Stepwise changes to an antibody Fv directed at ApaG

The Fv covers a stretch of beta strands and adjoining loops on protein ApaG from Azotobacter vinelandii, a surface that mixes nonpolar side chains, charged groups and exposed backbone. All structures and binding effects described here are computed, not measured.

ApaG sequence: MSDPRYQIDVSVETRYLPEQSQPEQNRYVFAYSVTIRNNGLLPAQLLSRHWLITDGDGHVQEVRGPGVIGTQPLLGPGQSHNYDSSTLLATQVGTMQGSYQMVAEDGHAFDAPIRPFRLAVPGALH

Starting Fv: VH: QITLKESGPTLVKPTQTLTLTCTFSGFSLFEAEVTLSWIRQPPGKALEWLALIASLDNNDNNPSLKSRLTVTKDTSKNQVVLTMTNMDPVDTATYYCARSHNQYYFDYWGQGTLVTVSS VL: DIQMTQSPSSLSTSVGDRVTITCRASQGIYDYLAWYQQKPGKAPKLLIYEASKLHSGVASRFSGSGSGTDFTFTISSLQPEDVATYFCQQVSTTPLTFGQGTKLEIK

Predicted structure:
């Protein structure tokens, strides 16, 4: 099904940042910590990122940028990269999803998917 | 409406430390992929990127100036501060604060402040 | 560090003429390039991002093309208000670096 040469796994942990948020102004800040691991057979370089951020009212923000925080990491087999970033929502809940644009050492370009994950103020889901 | 404004001294003596403040409004550093940068332009010369500030403590400095630069932020005041030590006449430039979102493209700039370094 | 070299350093042409400015990166940067306009005493203004995409509110006579190391900026029909210096910038990796600029004048 998937090609074993090109296996990039993305995991994300999120948290709500109450001290950076202003709920009275509908401003909810979340941190997300991303771990990108090369479980494939070939080294691959992360070139760019693409995010779709959907708030609780269904408003979608699309974000694209080169690399991650000023870098385009090259990941050998078994290597990982971790970084933290933030997003601001107008609602207590939302989702993020997207992909990283990768190129393997053999020149093959591919996307590493980021499965949809939720952002929520504690207690806003359930 | 997005605005950025640089403030600080316009005349600095050699060896002194420069401190510049960027005050911004109309956006948050916590918005997805938003960063601020300090960029300078010596008179008649190319722009030089100095440092990047992101929402969390993931800053990046130009390595050619890294030992002289400190950037800090106060998100409660919408301020970013550049500190540059051991100023020299070659550091005479207009200093800009610029916002980027989506791919480090600087879509909003302050008007800049000219800093002259002389005895 | 990625070095950006622009050509020409200055250009003088007539209203209505097509203007072409080139920018070369010292290594491949894919399409991670911007073009800026700077008028005397003013901050730069973003015109083009991702090598070819027009920034919001920018006139359609401005365009960009290229990928890898060689990039072109074009003004299809020069207007009097286009007198300025134009810079390219790579956004592939830090340190972010700019071309030295091309000063555009009207004959």
């Amino acid at each position: 099904m998937s090609d074993p040469r090109y296996q990039i796994d993305v995991s994300v942990e999120t948290r709500y940042l109450p001290e950076q948020s202003q709920p009275e102004q509908n401003r909810y800040v979340f941190a997300y910590s991303v771990t990108i691991r090369n479980n494939g057979l070939l080294p691959a370089q992360l070139l760019s990122r693409h995010w779709l951020i959907t708030d609780g009212d269904g408003h979608v923000q699309e974000v694209r940028g080169p690399g991650v925080i000023g870098t385009q990491p090259l990941l050998g087999p078994g290597q990982s990269h971790n970084y933290d970033s933030s997003t601001l929502l107008a609602t207590q809940v939302g989702t993020m999803q997207g992909s990283y644009q990768m190129v393997a050492e053999d020149g093959h370009a591919f996307d590493a998917p980021i499965r949809p994950f939720r952002l929520a103020v504690p207690g806003a889901l359930h | 409406q997005i605005t950025l404004k640089e403030s600080g001294p316009t005349l600095v003596k050699p060896t002194q430390t420069l401190t510049l403040t960027c005050t911004f409004s109309g956006f948050s550093l916590f918005e997805a992929e938003v960063t601020l940068s300090w960029i300078r332009q010596p008179p008649g010369k190319a722009l030089e990127w100095l440092a990047l500030i992101a929402s969390l403590d993931n800053n990046d400095n130009n390595p050619s100036l890294k030992s002289r630069l400190t950037v800090t932020k106060d998100t409660s005041k919408n301020q970013v501060v550049l500190t540059m030590t051991n100023m020299d006449p070659v550091d005479t430039a207009t200093y800009y604060c610029a916002r980027s979102h989506n791919q480090y493209y600087f879509d909003y700039w302050g008007q800049g402040t000219l800093v002259t370094v002389s005895s | 560090d990625i070095q950006m070299t622009q050509s020409p350093s200055s250009l003088s042409t007539s209203v209505g003429d097509r203007v072409t400015i080139t920018c070369r990166a010292s290594q491949g940067i894919y399409d991670y390039l911007a073009w800026y306009q700077q008028k005397p005493g003013k901050a730069p203004k973003l015109l083009i991002y991702e090598a070819s995409k027009l920034h919001s509110g920018v006139a359609s006579r401005f365009s960009g093309s290229g990928s890898g190391t060689d990039f072109t900026f074009t003004i299809s029909s020069l207007q009097p208000e286009d007198v300025a210096t134009y810079f390219c910038q790579q956004v592939s990796t830090t340190p972010l670096t700019f071309g030295q600029g091309t000063k555009l004048e009207i004959k």

Numbering is sequential along each chain. Antibody residues are marked VH or VL, and unmarked residues belong to ApaG. Each step is made on, and compared with, the template, meaning the best design so far.

Step 1 is VH F30Q/N58W/Y104W. VH Phe30 rests on Gln20, Val29 and Ser86, VH Asn58 on Ile69, and VH Tyr104 on Pro66 and Gly70. The predicted effect is strongly negative. No reliable complex emerges, so the cause cannot be located.

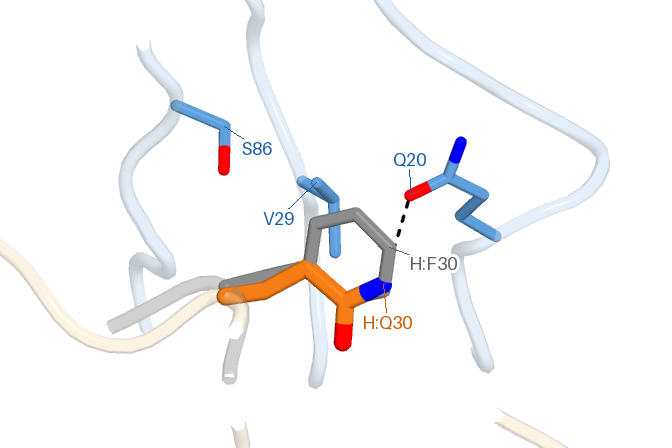
VH F30Q beside Gln20, Val29 and Ser86, with the old side chain gray, the new one orange and ApaG residues blue. Here and below, any dashes link polar atoms that lie close in one sampled model; the text follows the consensus of the predictions, so the two can differ.

Step 2 makes VH A32I/E33D/N58E. VH Ala32 only grazes the strands, VH Glu33 pairs with Arg49 and hydrogen-bonds to Tyr32, and VH Asn58 bonds to the Asp84 backbone. The predicted effect is positive, and this becomes the template. VH Ile32 lies against Trp51, Ile53, Val63 and Thr87, and VH Asp33 keeps the salt bridge. Covering that largely nonpolar patch plausibly outweighs losing both hydrogen bonds, though no change is isolated.

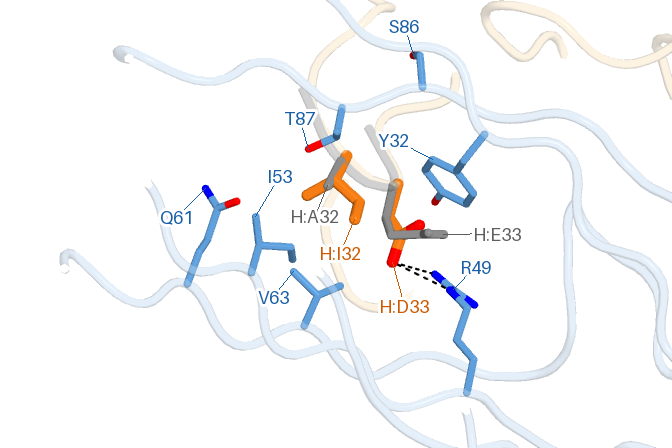
VH A32I/E33D among Tyr32, Arg49, Ile53, Val63 and Thr87.

Step 3 combines VH D33E/L56M with VL D31K/T93I. VH Asp33 pairs with Arg49, VH Leu56 covers Ala31 and Asp84 to Ser86, and the VL residues make little or no contact. The predicted effect is neutral. Both VH replacements keep the same partners, as their similar chemistry would suggest.

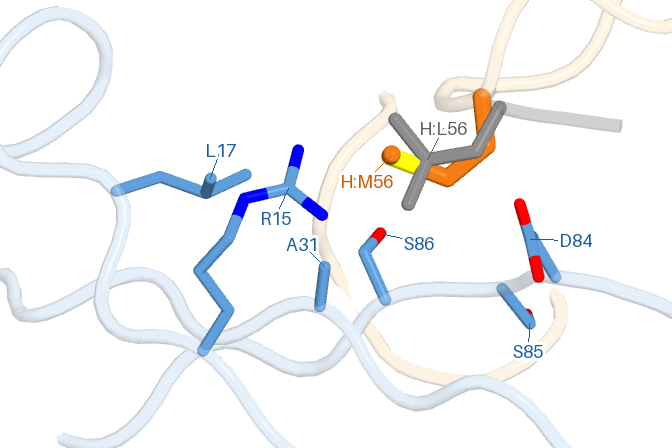
VH L56M near Leu17, Ala31 and Asp84 to Ser86.

Step 4, VH F30H/L56R with VL Y30V, replaces side chains lying on Val29, Ala31 and Leu47, respectively. A large negative effect is predicted. The Fv cannot be placed with confidence, perhaps because polar groups suit these nonpolar partners poorly.

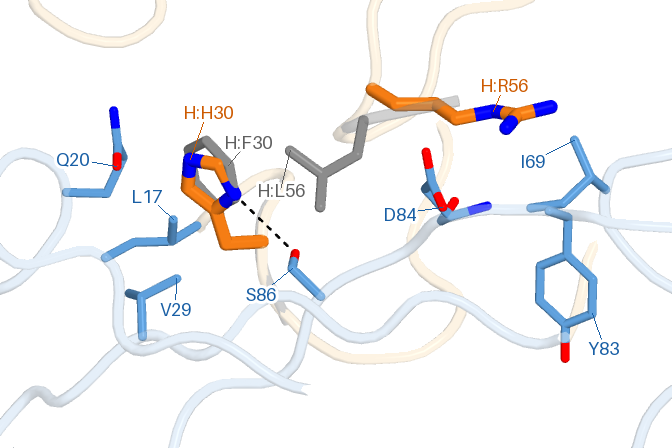
VH F30H/L56R with Gln20, Val29, Asp84 and Ser86.

Step 5 introduces VH I32A/N102G/Q103E and VL Y30N. VH Ile32 covers the Ile53 patch, VH Asn102 and VH Gln103 skim the surface, and VL Tyr30 meets Leu47. The predicted effect is negative. Alanine retains only Thr87, a likely cost, although the Leu47 contact also disappears.

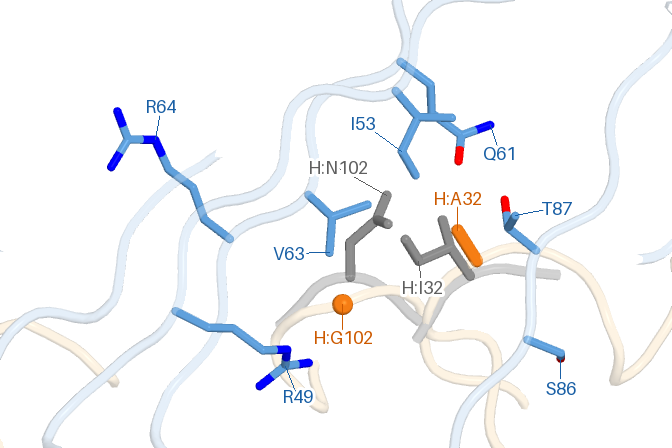
VH I32A/N102G near Arg49, Ile53, Val63 and Thr87.

In step 6, VH F30L/L56M/D60Q alters the ring on Val29, the leucine on Ala31 and an aspartate brushing Gly70. Here the predicted effect is negative. VH Gln60 bonds to the Ile69 backbone, but VH Leu30 loses packing against Ser86 and VH Met56 misses Ala31. Leucine may fill the ring's place incompletely.

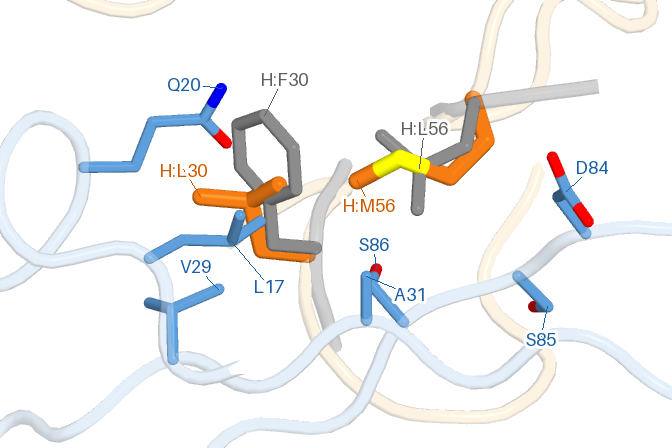
VH F30L/L56M beside Gln20, Val29, Ala31 and Ser86.

Step 7 is VH I32S/Y104L with VL Y32I. The isoleucine covers the Ile53 patch, both tyrosines touch Pro66, and VL Tyr32 hydrogen-bonds to Ser48. The predicted effect is sharply negative. VH Ser32 offers only a bond to Thr87, VH Leu104 loses Pro66, and the Ser48 bond goes. Reduced nonpolar burial is a likely reason.

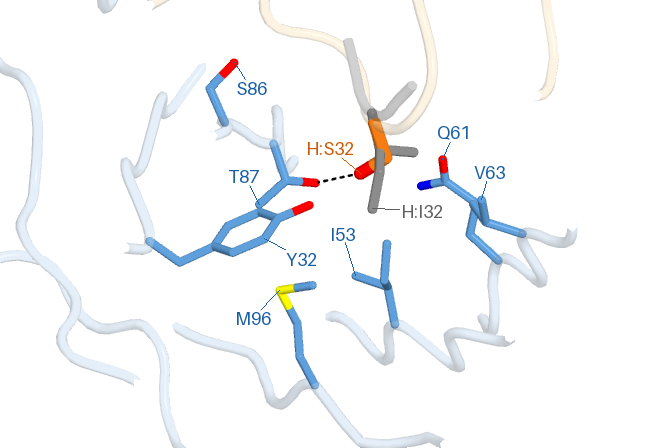
VH I32S among Ile53, Val63 and Thr87.

Step 8, VH F30K/E31M/N102I, changes the ring on Val29, a glutamate on Leu88 and an asparagine loosely adjoining Arg49. Its predicted effect is strongly negative. No dependable structure results, but the loss of VH Phe30 is again suspect.

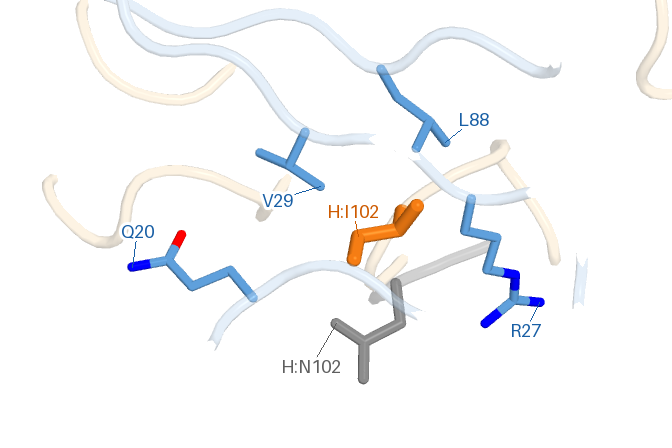
VH N102I with Gln20, Arg27, Val29 and Leu88, the old binder laid onto the new pose.

Step 9 pairs VH L56M with VL V91T. The leucine covers Ala31 and Asp84 to Ser86, while the valine scarcely reaches Pro66. A slight positive effect is predicted, and both changes enter the template. VH Met56 extends to Leu17, which may help, though methionine makes no such contact in steps 3 and 6. VL Thr91 remains marginal.

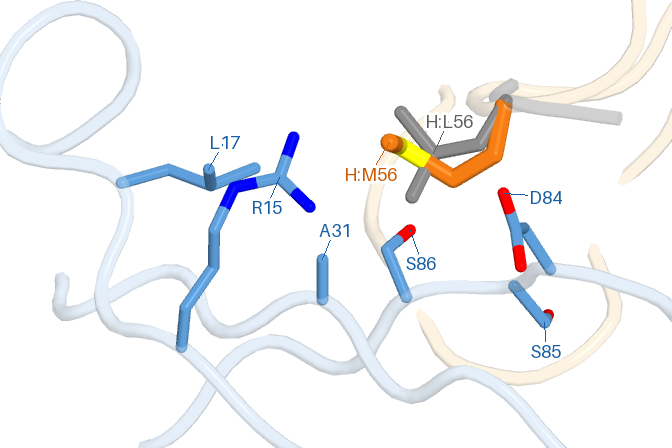
VH L56M beside Leu17, Ala31 and Asp84 to Ser86.

Step 10 makes VH N102G and VL Y30D/T94V. VH Asn102 touches Arg49 and Val63, VL Tyr30 meets Leu47, and VL Thr94 bonds to Gly70. The predicted effect is negligible. Glycine keeps the backbone bond to Arg49 and valine still lies on Gly70; the lost Leu47 contact and Gly70 bonds have no evident net cost.

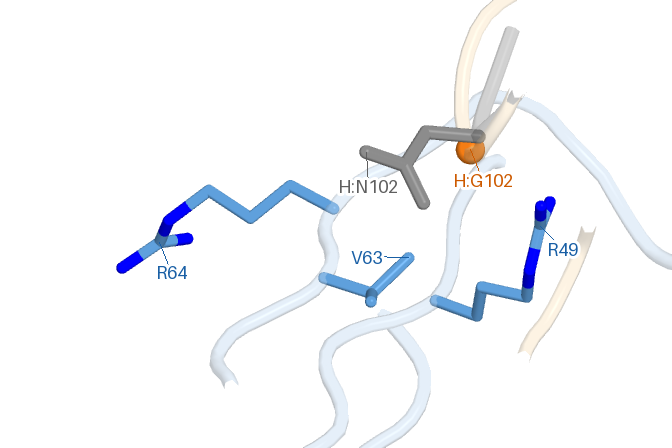
VH N102G near Arg49, Val63 and Arg64.

Step 11 joins VL Y30D/T94V, at the Leu47 and Gly70 contacts, to VH Q103E, where glutamine rests on Gly65 and Pro66. The predicted effect is slightly positive, giving a new template. VH Glu103 keeps Pro66, and VL Val94 keeps a backbone bond to Gly70. Nearby ApaG arginines might favor the added negative charge, but no new contact explains the gain.

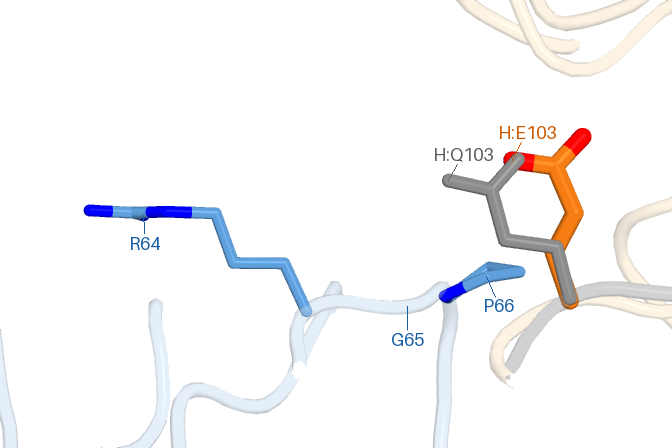
VH Q103E beside Arg64, Gly65 and Pro66.

Step 12 is VH D33E/N102G with VL D31K. Both VH residues engage Arg49, whereas VL Asp31 has no steady partner. The predicted effect is neutral. VH Glu33 adds hydrogen bonds to Tyr32 and Trp51, possibly offset by contacts lost at Ala31 and Gln20.

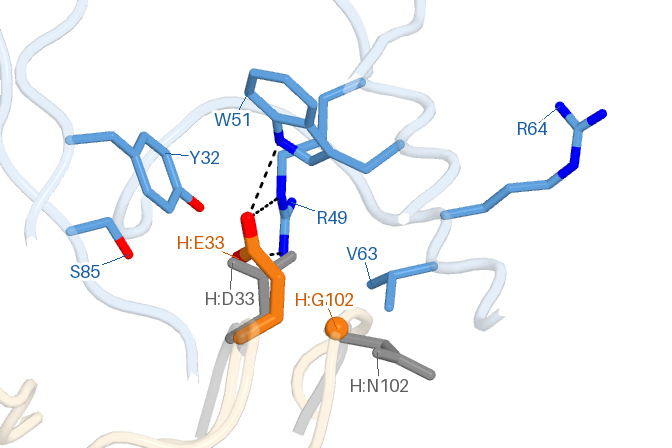
VH D33E/N102G among Tyr32, Arg49, Trp51 and Val63.

Step 13 combines VH D33E, at the Arg49 salt bridge, with VL V94D, where valine lies on Gly70. The predicted effect is large and negative. The bridge persists, but VL Asp94 loses the Gly70 backbone bond and VH contacts rearrange. Since VH D33E is tolerated in steps 3 and 12, charge against the Gly70 loop is the likelier cause.

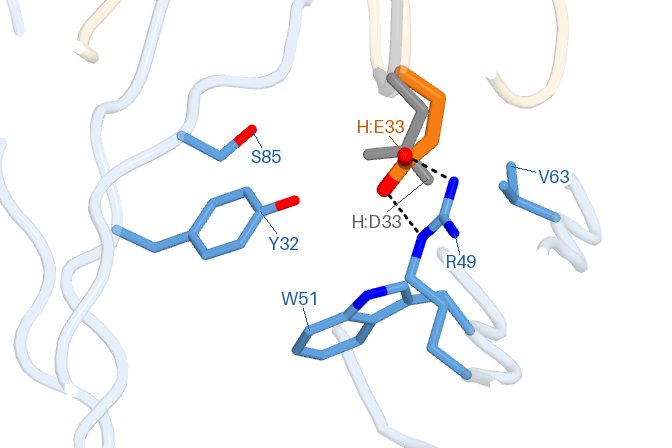
VH D33E with Tyr32, Arg49, Trp51 and Val63.

In step 14, VH E58Q and VL T93V replace a glutamate grazing Ile69 and a threonine on Gln72. Essentially no effect is predicted. Valine keeps Gln72 and VH Gln58 gains Tyr83 and Asp84, while VH Met56 loses Leu17 and Ser86, perhaps an even trade.

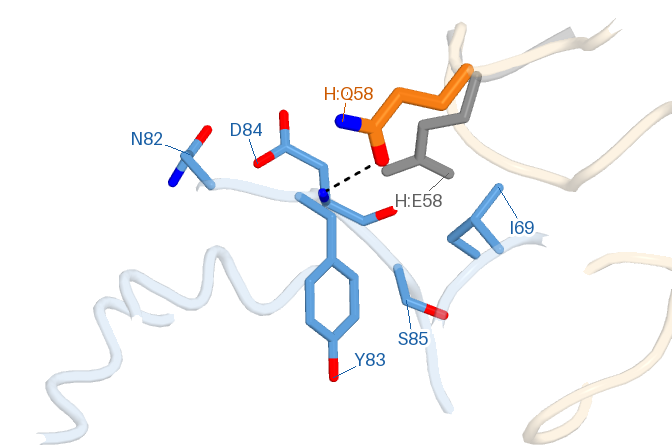
VH E58Q near Ile69, Tyr83 and Asp84.

Step 15 makes VH I32N/S55Y/E58A/Y104N. In that order, the old residues cover Val63, bond to Ser86, brush Ile69 and hold the Ile69 and Gly70 backbone. The predicted effect is strongly negative. Without a trustworthy structure, lost packing and crowding by the new tyrosine remain conjectures.

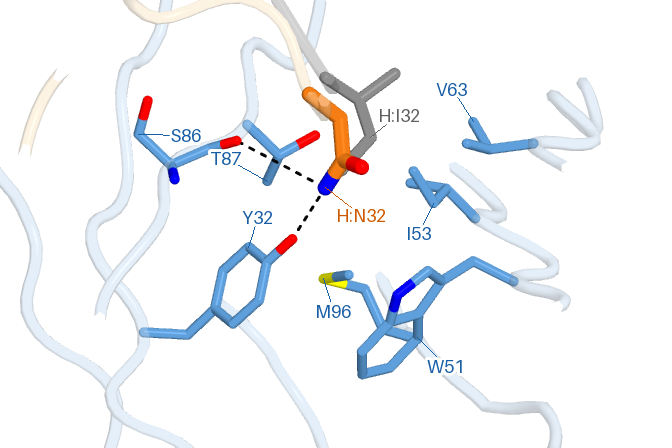
VH I32N among Trp51, Ile53, Val63 and Thr87.

Step 16 introduces VH D60Q/N102G and VL D31G/T93V. Neither aspartate has a steady partner, VH Asn102 bonds through its backbone to Arg49, and VL Thr93 touches Gln72. With a slightly positive predicted effect, this becomes the template. Existing contacts hold, and VH Gln60 adds a bond to the Ile69 backbone, a possible source of the gain.

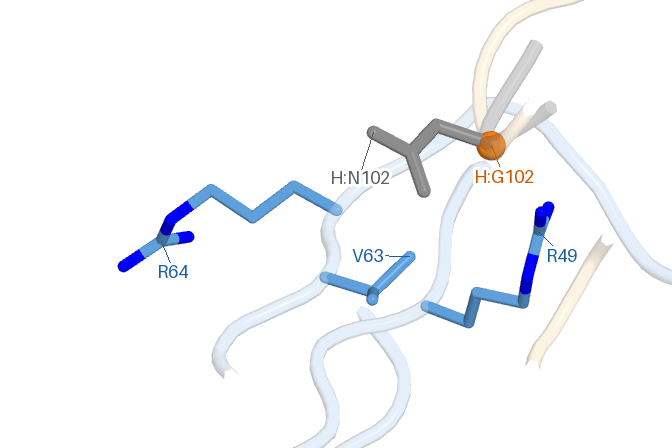
VH N102G beside Arg49, Val63 and Arg64.

Step 17 pairs VH L36I, at a position without steady contact, with VL S92L, where serine touches Pro66. The predicted effect is neutral. VL Leu92 also reaches Gln72, but losses at Thr87 and Ile53 may cancel this.

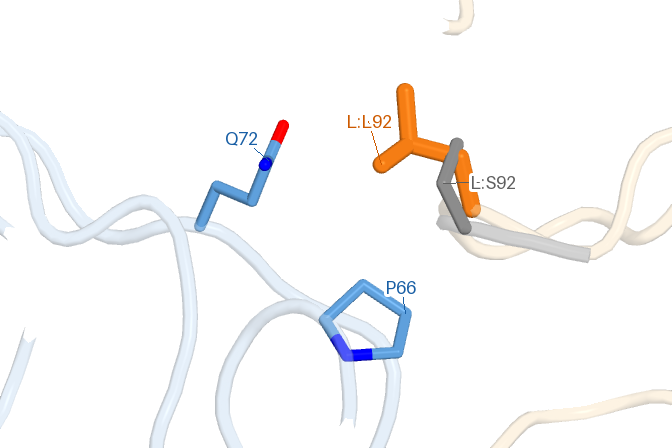
VL S92L with Pro66 and Gln72.

The best design is that of step 16, predicted to bind far better than the start and modelled with a confident interface. It carries VH A32I/E33D/L56M/N58E/D60Q/N102G/Q103E and VL Y30D/D31G/V91T/T93V/T94V.

Final Fv: VH: QITLKESGPTLVKPTQTLTLTCTFSGFSLFEIDVTLSWIRQPPGKALEWLALIASMDENQNNPSLKSRLTVTKDTSKNQVVLTMTNMDPVDTATYYCARSHGEYYFDYWGQGTLVTVSS VL: DIQMTQSPSSLSTSVGDRVTITCRASQGIDGYLAWYQQKPGKAPKLLIYEASKLHSGVASRFSGSGSGTDFTFTISSLQPEDVATYFCQQTSVVPLTFGQGTKLEIK

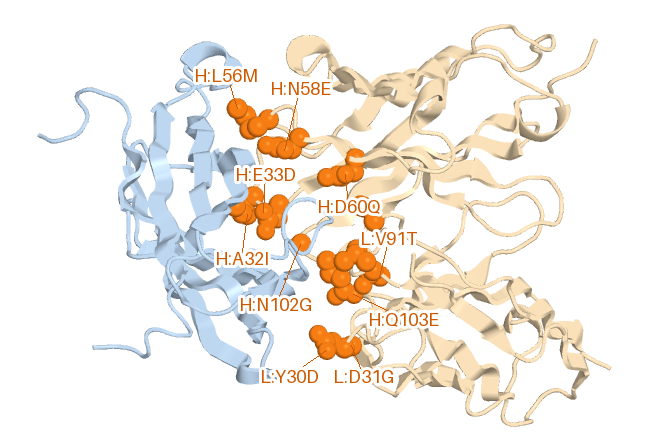
The whole final complex, with ApaG pale blue, the Fv pale orange and side chains that differ from the start as orange spheres.

Because changes always come in groups, preferences at single positions are inferred. On the ApaG strands, the predictions favor phenylalanine at VH 30 against Val29, isoleucine at VH 32 over Ile53 and Val63, either acidic residue at VH 33 for Arg49, and methionine or leucine at VH 56. From Pro66 to Gly70, they favor keeping VH Tyr104 and VL Tyr32, with valine or threonine at VL 94 and perhaps a hydrogen-bonding glutamine at VH 60. VL 30, VL 31 and VL 93 appear permissive. The predictions argue against replacing VH Phe30 or VH Tyr104, making VH 32 small or polar, and placing arginine at VH 56 or aspartate at VL 94.